The target is a LytTR family transcriptional regulator from Eubacteriales: MKLTIQEDGSVRETEITIRCACLDQRLQKLVGQIRQYGFCLTGYQESRQFQLPLETICYLESIDGKTFLYQEKEVYACHETLAALEPQLIRSGFARISKSCILNIAFLDYVEPLFNHRLKAMLKNGESLIINRNYIEPLRRQLKGDSV

We start from this 93-residue minibinder: NIEAFFNEVIQRARTAPPSQASAILNEFERMIRRYIERRRRRRRGGGDDDDDDDDDDDDDDDDDDEEAAINTTVDRYMRPVEKMFYRALRRNQ

Folding the sequences together gives this model.
């Protein structure tokens, strides 16, 4: 792998260009992590407010109208809805896997079949999530690559 | 109200001995299960215009296996409960 870094004080926005023969799974995960760079979500534990780097968030889940952010060992409340967050998260290597859940693909280990045309998403931290029927095909497209 | 419930989970963990953790979490799971079962009966029973329903269900067409759908929803609700409880319990150590 060749890496070239050029500093130019006139640059207003950092540019990253990837030239590759094949956008394989490992490179796709790197692209997702690059897109998460510099973004944080605001999470709450009781009255305490935290700025959570996007790359540390394993998944988001809505429960009874409340959005929760899950890090590997922690959970935070979030004041944004999944619908409001989805456009930014999809661009940043996350995938909607149900009406109530958005998964960070970087934490996906594997999927396996479930009853009733669903999949079980096994995460690298040992947790599992359910991928509902209508979200399987969008996830597969995103896993193959969603960059143009 | 789900926020009041999560606050109760944290408060119980702050005073709980670690040996009681499983029993307390089983109690919370039973409470969540009863809440979910009651909510599903109201939607099937009709006649109640509850305007506090902010959450869309993902399991609207799987009536043939209602127990599995209830268990899936219970597991989803229990996920933050367990994390909040063990976080508060660890801080007491």
């Amino acid at each position: 792998m060749k890496l070239t870094i050029q500093e130019d004080g006139s640059v207003r926005e950092t540019e990253i260009t990837i030239r590759c023969a094949c956008l394989d799974q490992r490179l796709q995960k790197l692209v997702g992590q690059i897109r998460q760079y510099g973004f944080c979500l605001t999470g709450y534990q009781e009255s305490r407010q935290f700025q959570l780097p996007l790359e540390t968030i394993c998944y988001l889940e809505s429960i009874d109208g409340k959005t929760f952010l899950y890090q590997e060992k922690e959970v935070y409340a979030c004041h944004e809805t999944l619908a409001a967050l989805e456009p930014q998260l999809i661009r940043s290597g996350f995938a909607r896997i149900s009406k109530s859940c958005i998964l960070n693909i970087a934490f996906l280990d594997y999927v396996e079949p479930l009853f009733n045309h669903r999949l079980k998403a096994m995460l690298k931290n040992g947790e599992s999530l359910i991928i509902n029927r209508n979200y399987i095909e969008p996830l597969r497209r995103q896993l193959k690559g969603d960059s143009v | 109200n789900i926020e009041a419930f999560f606050n109760e989970v944290i408060q119980r963990a702050r005073t709980a001995p670690p040996s009681q953790a499983s029993a307390i979490l089983n109690e919370f799971e039973r409470m969540i299960r009863r809440y979910i079962e009651r909510r599903r009966r109201r939607r099937r029973g009709g006649g109640d215009d509850d305007d506090d329903d902010d959450d869309d269900d993902d399991d609207d067409d799987d009536d043939d296996d209602e127990e599995a759908a209830i268990n899936t929803t219970v597991d989803r609700y229990m996920r933050p409960v367990e994390k909040m409880f063990y976080r508060a319990l660890r801080r007491n150590q």

The site lies mostly on target strands, where Ile63, Phe68, Tyr70 and Val75 form a hydrophobic patch near the acidic Glu61, Glu74 and Glu127. The binder lays its third helix across it, with further contacts from two other helices and an aspartate-rich loop. All structures and binding effects here come from computation, not experiment. Each step mutates the incumbent, our best binder so far, and only an improvement replaces it.

## Step 1: Reversing a charge

Is R79E a gain or a loss for binding? A large predicted loss. Binder Arg79 forms a salt bridge with target Glu61 and rests against Tyr59 and Tyr70. With glutamate there, no reliable pose emerges, plausibly because the acids repel.

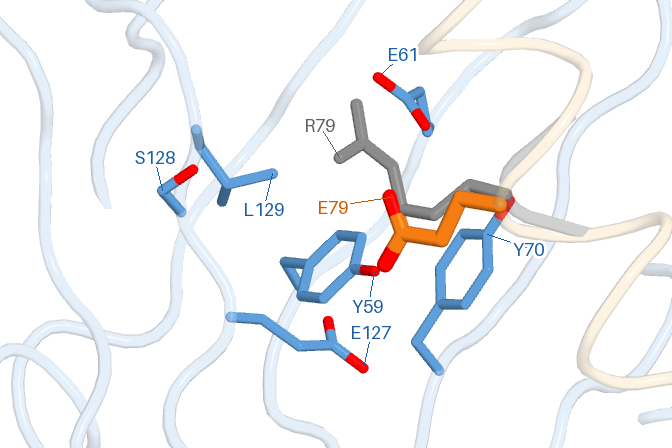
R79E on the earlier pose, old side chain gray and new orange, with target residues including Tyr59, Glu61 and Tyr70 in blue. Here and below, any dashes link polar atoms that lie close in one sampled model; a bond that most other predictions lack is treated as absent in the text.

## Step 2: Lysine to arginine

Does K83R change the binder's hold? Yes, it is predicted to hold far better, and becomes the incumbent. Arginine keeps lysine's contacts with target Tyr70, Val75 and Glu127, and adds hydrogen bonds to the backbone of Gln71, Glu72 and Glu74. Its guanidinium group can probably serve more carbonyls than lysine's single amine.

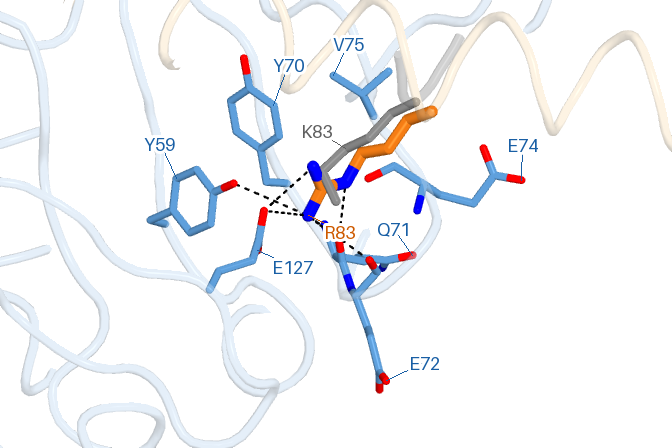
K83R beside target Tyr70, Gln71, Glu72, Glu74 and Glu127.

## Step 3: A histidine

Is D54V/D57E/D61L/R83H better, worse or the same as the incumbent? Worse, by prediction. Binder His83 touches only target Val75, giving up arginine's hydrogen bonds and salt bridge. New loop contacts, such as binder Leu61 against target Arg118, apparently cannot compensate.

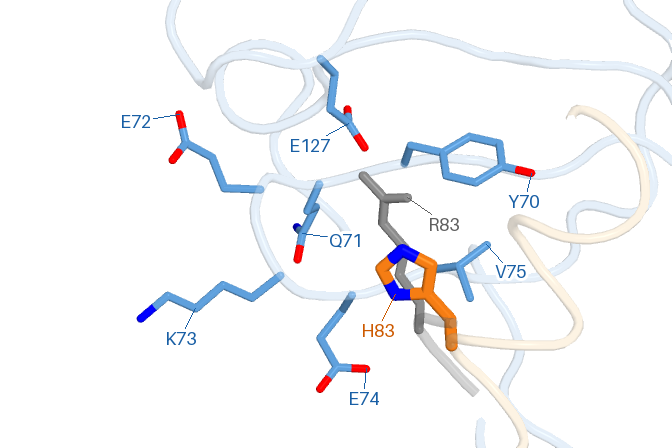
R83H with target Tyr70 through Val75 and Glu127.

## Step 4: Aliphatic replacements

Would you call I10K/D55E/R79L/R83V a gain or a loss? A heavy computed loss. Binder positions 79 and 83 lose their salt bridges and, in a different pose, meet other target residues, including Leu119 and Leu108. The arginines may help specify where the helix sits.

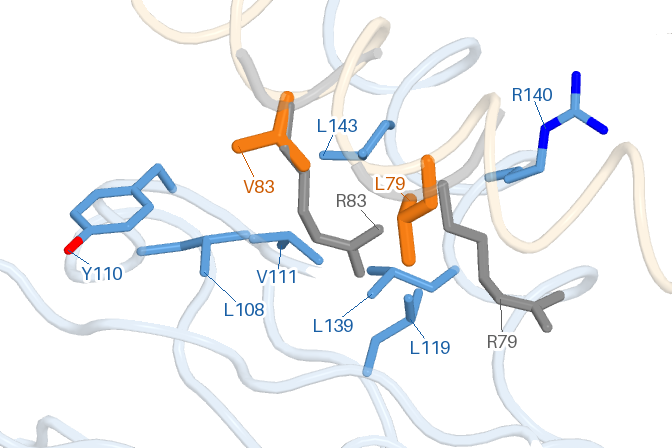
R83V and R79L near target Leu108, Tyr110 and Leu119, with the old binder laid onto the new pose.

## Step 5: Arginine to lysine

With R79K, does the binder hold any differently? Yes, it loses much of its predicted hold. Lysine still pairs with target Glu61 but no longer lies against Tyr59, Tyr70 or Leu129, and binder Arg83 drops two backbone hydrogen bonds. Positive charge alone seems insufficient.

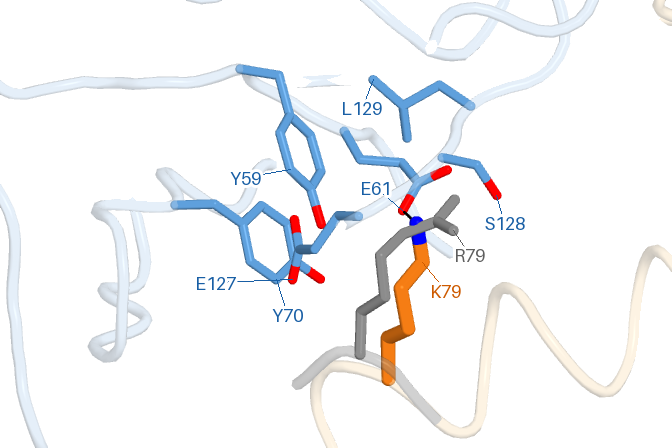
R79K among target Tyr59, Glu61, Tyr70 and Leu129.

## Step 6: An aromatic ring

How does D57T/D58L/T72F/R90N compare with the incumbent? About the same, as modelled. Binder Phe72 reaches beyond target Ile130 to Leu114, Phe115 and Lys120. However, binder Asn90 lacks the salt bridge to target Glu74, and binder Arg79 loses packing, so the effects may cancel.

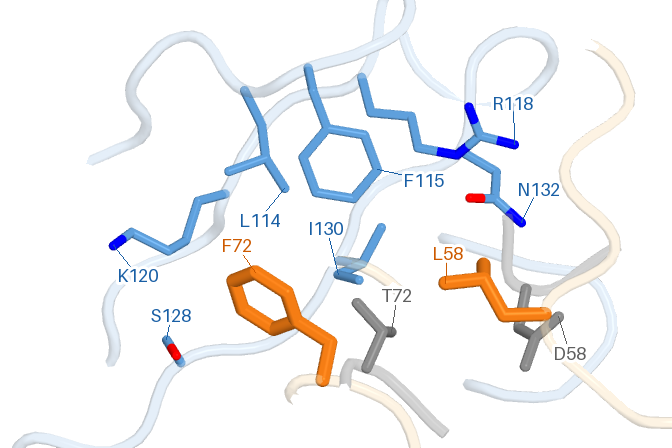
T72F and D58L near target Phe115, Arg118 and Ile130.

## Step 7: Trading charges

Does D57R/R79E/M84L/R91K bring a gain or a loss? A large predicted loss, with no dependable placement. The incumbent's bridge from binder Arg79 to target Glu61 cannot form. R79E fares similarly alone and is the likely cause, though its companions may contribute.

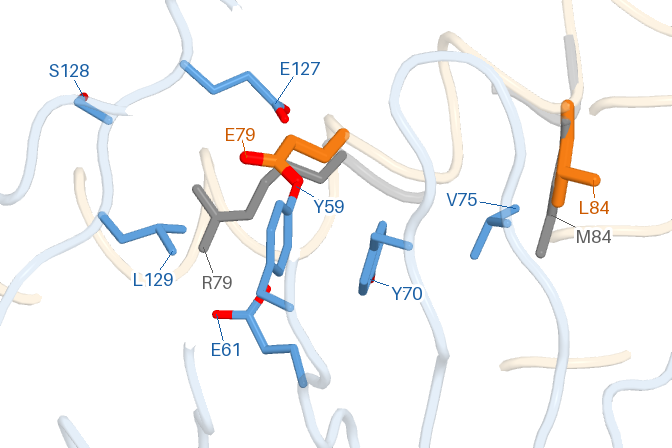
R79E and M84L on the earlier pose, with target Glu61, Tyr70 and Val75.

## Step 8: Along the third helix

If we swap in I10S/R83E/R87T/R91K, does the grip change? Yes, the computed grip is far weaker and the pose uncertain. In the incumbent, binder Arg83 and Arg87 pair with target Glu127 and Glu74. Removing both charges and adding an acid probably mismatches this surface.

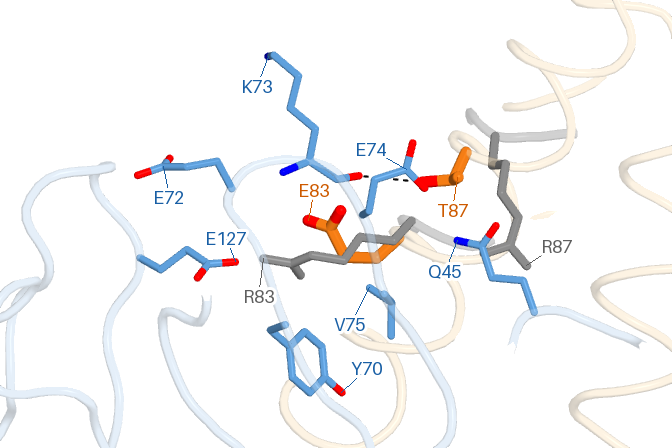
R83E and R87T with target Gln45, Glu74 and Glu127.

## Step 9: Leucines and glutamates

Is D60E/D64L/P80L/R91E better, worse or the same? Better in prediction, and all four mutations carry forward. Binder Leu80 keeps proline's contacts with target Ile63 and Tyr70 and adds Phe68 and Val75. Binder Glu91 turns a like-charge encounter with target Arg48 into a salt bridge.

Two previously idle loop positions also engage: binder Glu60 hydrogen-bonds to target Asn132, and binder Leu64 settles against target Phe115, Asn116 and Arg118. Each could help, but none is tested alone.

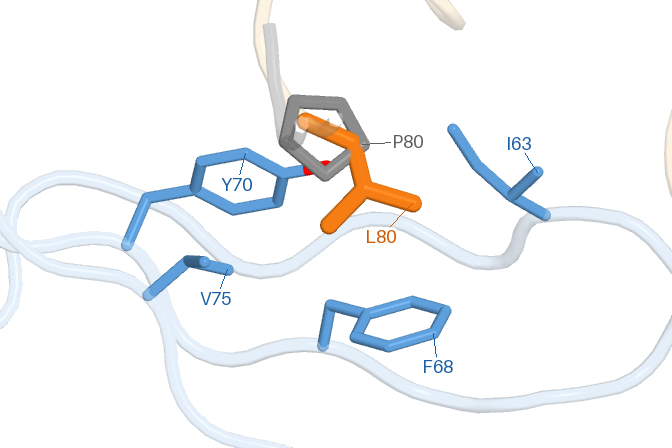
P80L against target Ile63, Phe68, Tyr70 and Val75.

## Step 10: Moving arginines

Gain or loss for R39L/D56R/L80R/R90N? A large modelled loss, in a different pose. Binder Arg80 leaves target Ile63 and Phe68 and pairs with Glu127, while salt bridges to target Asp64 and Glu74 disappear. Charge may suit the hydrophobic patch poorly, though four mutations act together.

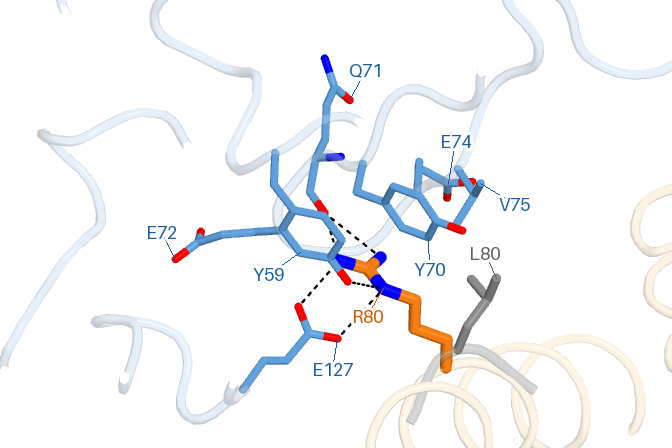
L80R near target Tyr59, Tyr70 and Glu127, with the old binder laid onto the new pose.

## Step 11: Arginine to asparagine

Does R76N alter the hold? Yes, the predicted hold weakens. Binder Arg76 makes a salt bridge with target Glu61 and reaches the backbone of Ser62. The shorter, neutral asparagine hydrogen-bonds only to Glu61, and some contacts elsewhere lapse.

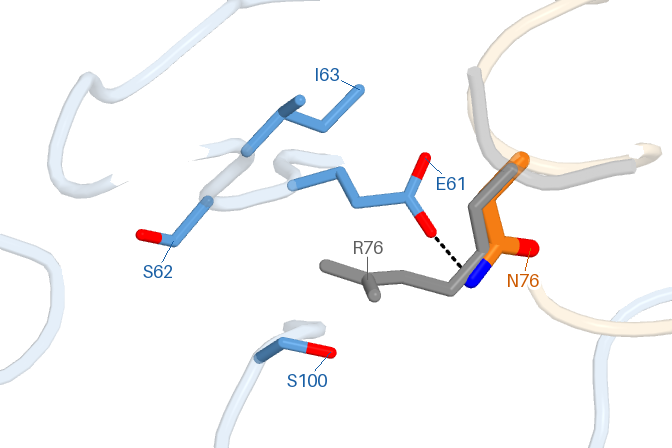
R76N beside target Glu61 and Ser62.

## Step 12: Polar replacements

Where does I2R/D55Q/L64D/R76S stand against the incumbent? About level, as computed. Binder Ser76 offers target Glu61 just a hydrogen bond, and binder position 64 disengages. A new salt bridge from binder Arg2 to target Asp64 may offset these losses.

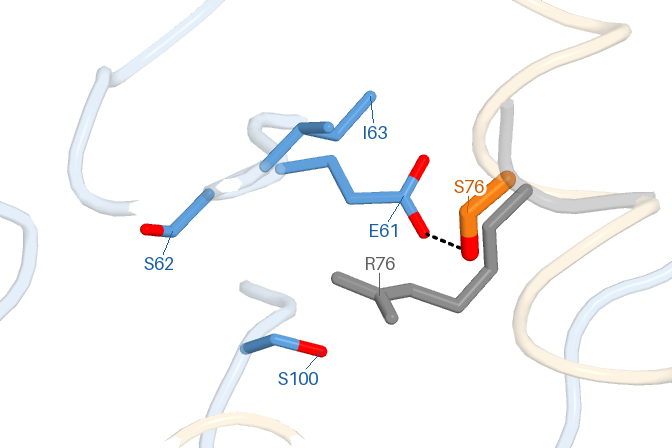
R76S near target Glu61, Ser62 and Ile63.

## Step 13: Trimming to alanine

Is D56A/D58E/D59R/R76A a gain or a loss? Seemingly neither; the prediction is a wash. Binder Ala76 only grazes target Glu61, and none of the three mutated loop residues holds a steady contact. The contacts do not explain why this is tolerated when R76N is not.

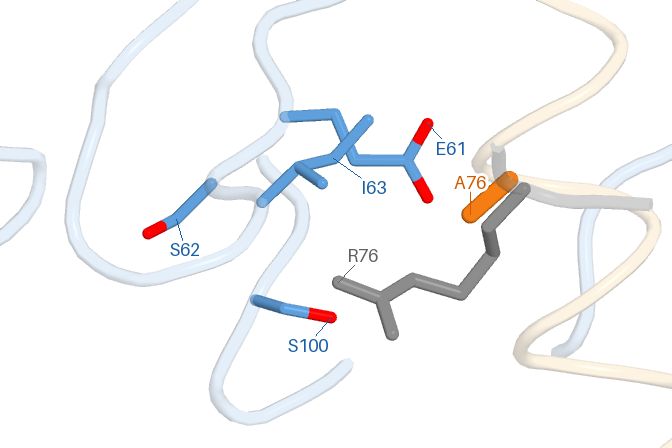
R76A with target Glu61, Ser62 and Ile63.

## Step 14: Branched side chains

With S22P/D59R/A68T/T72I, does the binder hold differently? Yes, it is predicted to hold better, and takes over as incumbent. Binder Ile72 adds target Phe115 to threonine's contact with Ile130, while binder Thr68 touches that ring as alanine does. Binder Pro22 and Arg59 make no lasting contact, but binder Asp63 gains a salt bridge to target Arg118. We cannot single out one mutation.

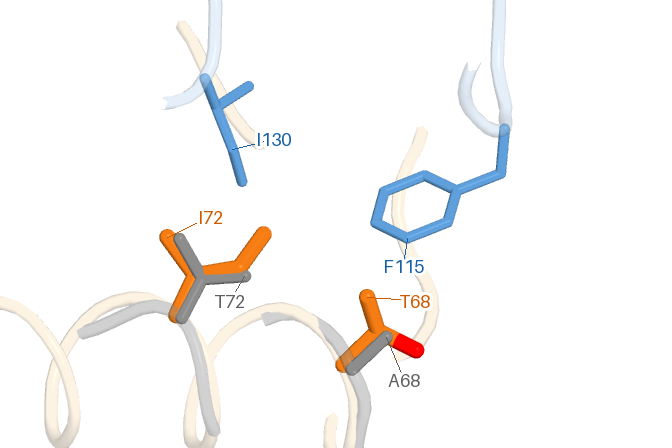
T72I and A68T beside target Phe115 and Ile130.

## Step 15: Across two helices

Is Y35M/D57E/R76V/R87S better, worse or unchanged? Far worse in prediction, with no trustworthy pose. It removes the binder side chains that bond to target Asp64 and Glu61 and lean on Gln45 and Glu74. Since alanine at binder position 76 is tolerated in one variant, the other losses probably matter.

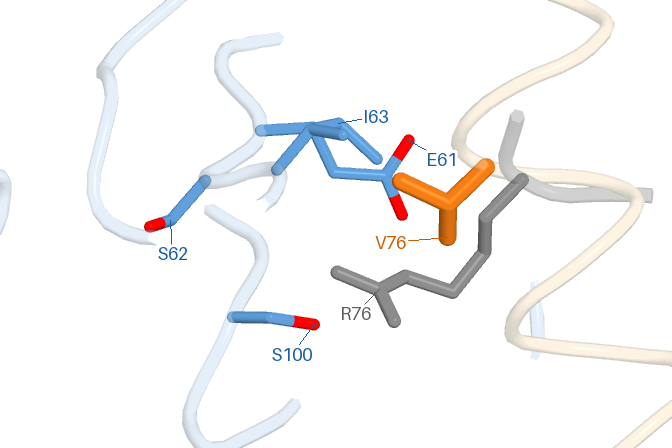
R76V on the earlier pose, near target Glu61 and Ile63.

## Step 16: A tyrosine

Do you expect a gain or a loss from E60L/D63E/R76K/R79Y? The computed loss is large. The pose shifts, binder positions 76 and 79 both leave target Glu61, and the two mutated loop residues let go. Tyrosine cannot replace arginine's salt bridge, which may be part of the cause.

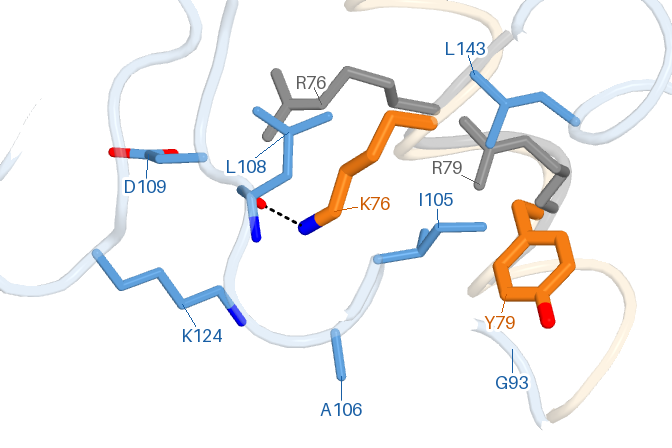
R76K and R79Y near target Ile105, Leu108 and Leu143, with the old binder laid onto the new pose.

## Step 17: Rings and charges

Does D58F/Y77K/R79E/R87Y change the grip? Yes, the predicted grip falls sharply, and no convincing pose remains. The binder gives up its charge partners for target Lys99 and Glu61, and a ring that lies against Ile63. R79E is again a suspect.

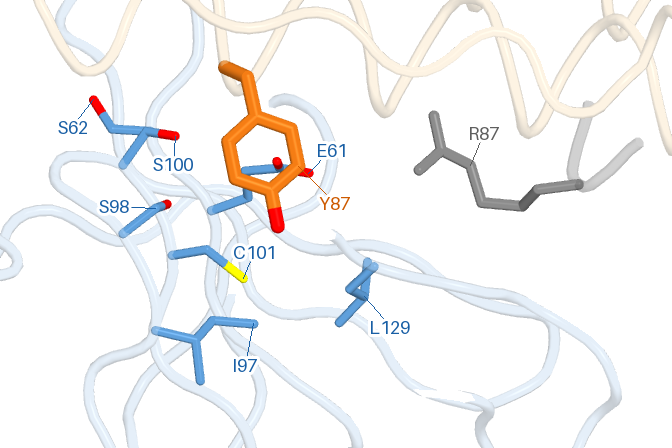
R87Y on the earlier pose, with target Glu61, Ser98 and Leu129 among the residues drawn.

## Step 18: A shorter acid

Is E91D better, worse or the same? About the same by prediction, so the incumbent stays. Both acids form a salt bridge with target Arg48, suggesting that this difference in length matters little.

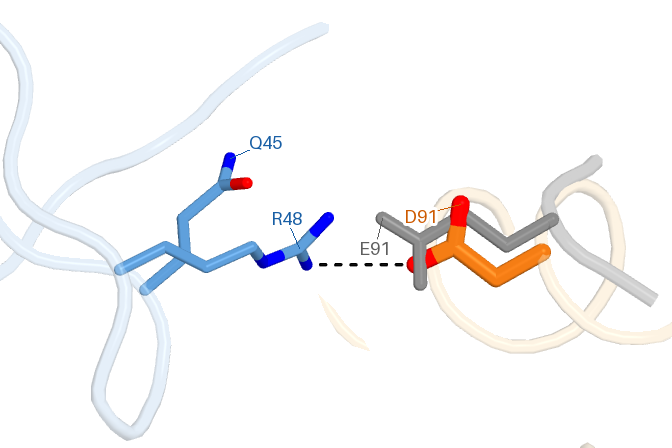
E91D near target Gln45 and Arg48.

## What this target wants

The best design comes from step 14 and is predicted to bind far better than the start. It carries S22P/D59R/D60E/D64L/A68T/T72I/P80L/K83R/R91E: NIEAFFNEVIQRARTAPPSQAPAILNEFERMIRRYIERRRRRRRGGGDDDDDDDDDDDREDDDLDEETAINITVDRYMRLVERMFYRALRENQ

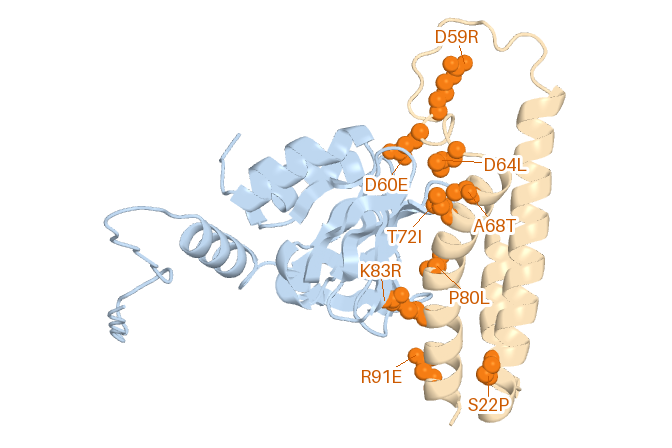
The final complex, target pale blue and binder pale orange, with side chains that differ from the start as orange spheres.

The predictions most clearly favor arginine at binder positions 79 and 83, facing target Glu61 and Glu127; lysine does far worse at either. With less certainty, since these mutations arrive in groups, they favor binder Leu80 on the hydrophobic patch, binder Leu64 and Ile72 against target Phe115, binder Glu60 at target Asn132, and either acid at binder position 91 opposite target Arg48.

At binder position 76 they prefer arginine to asparagine, yet tolerate serine or alanine alongside other mutations. They argue against replacing binder Arg79 or Arg83, including with acids that would face the target's own, and more tentatively against putting a charge at binder position 80 or giving up binder Arg87.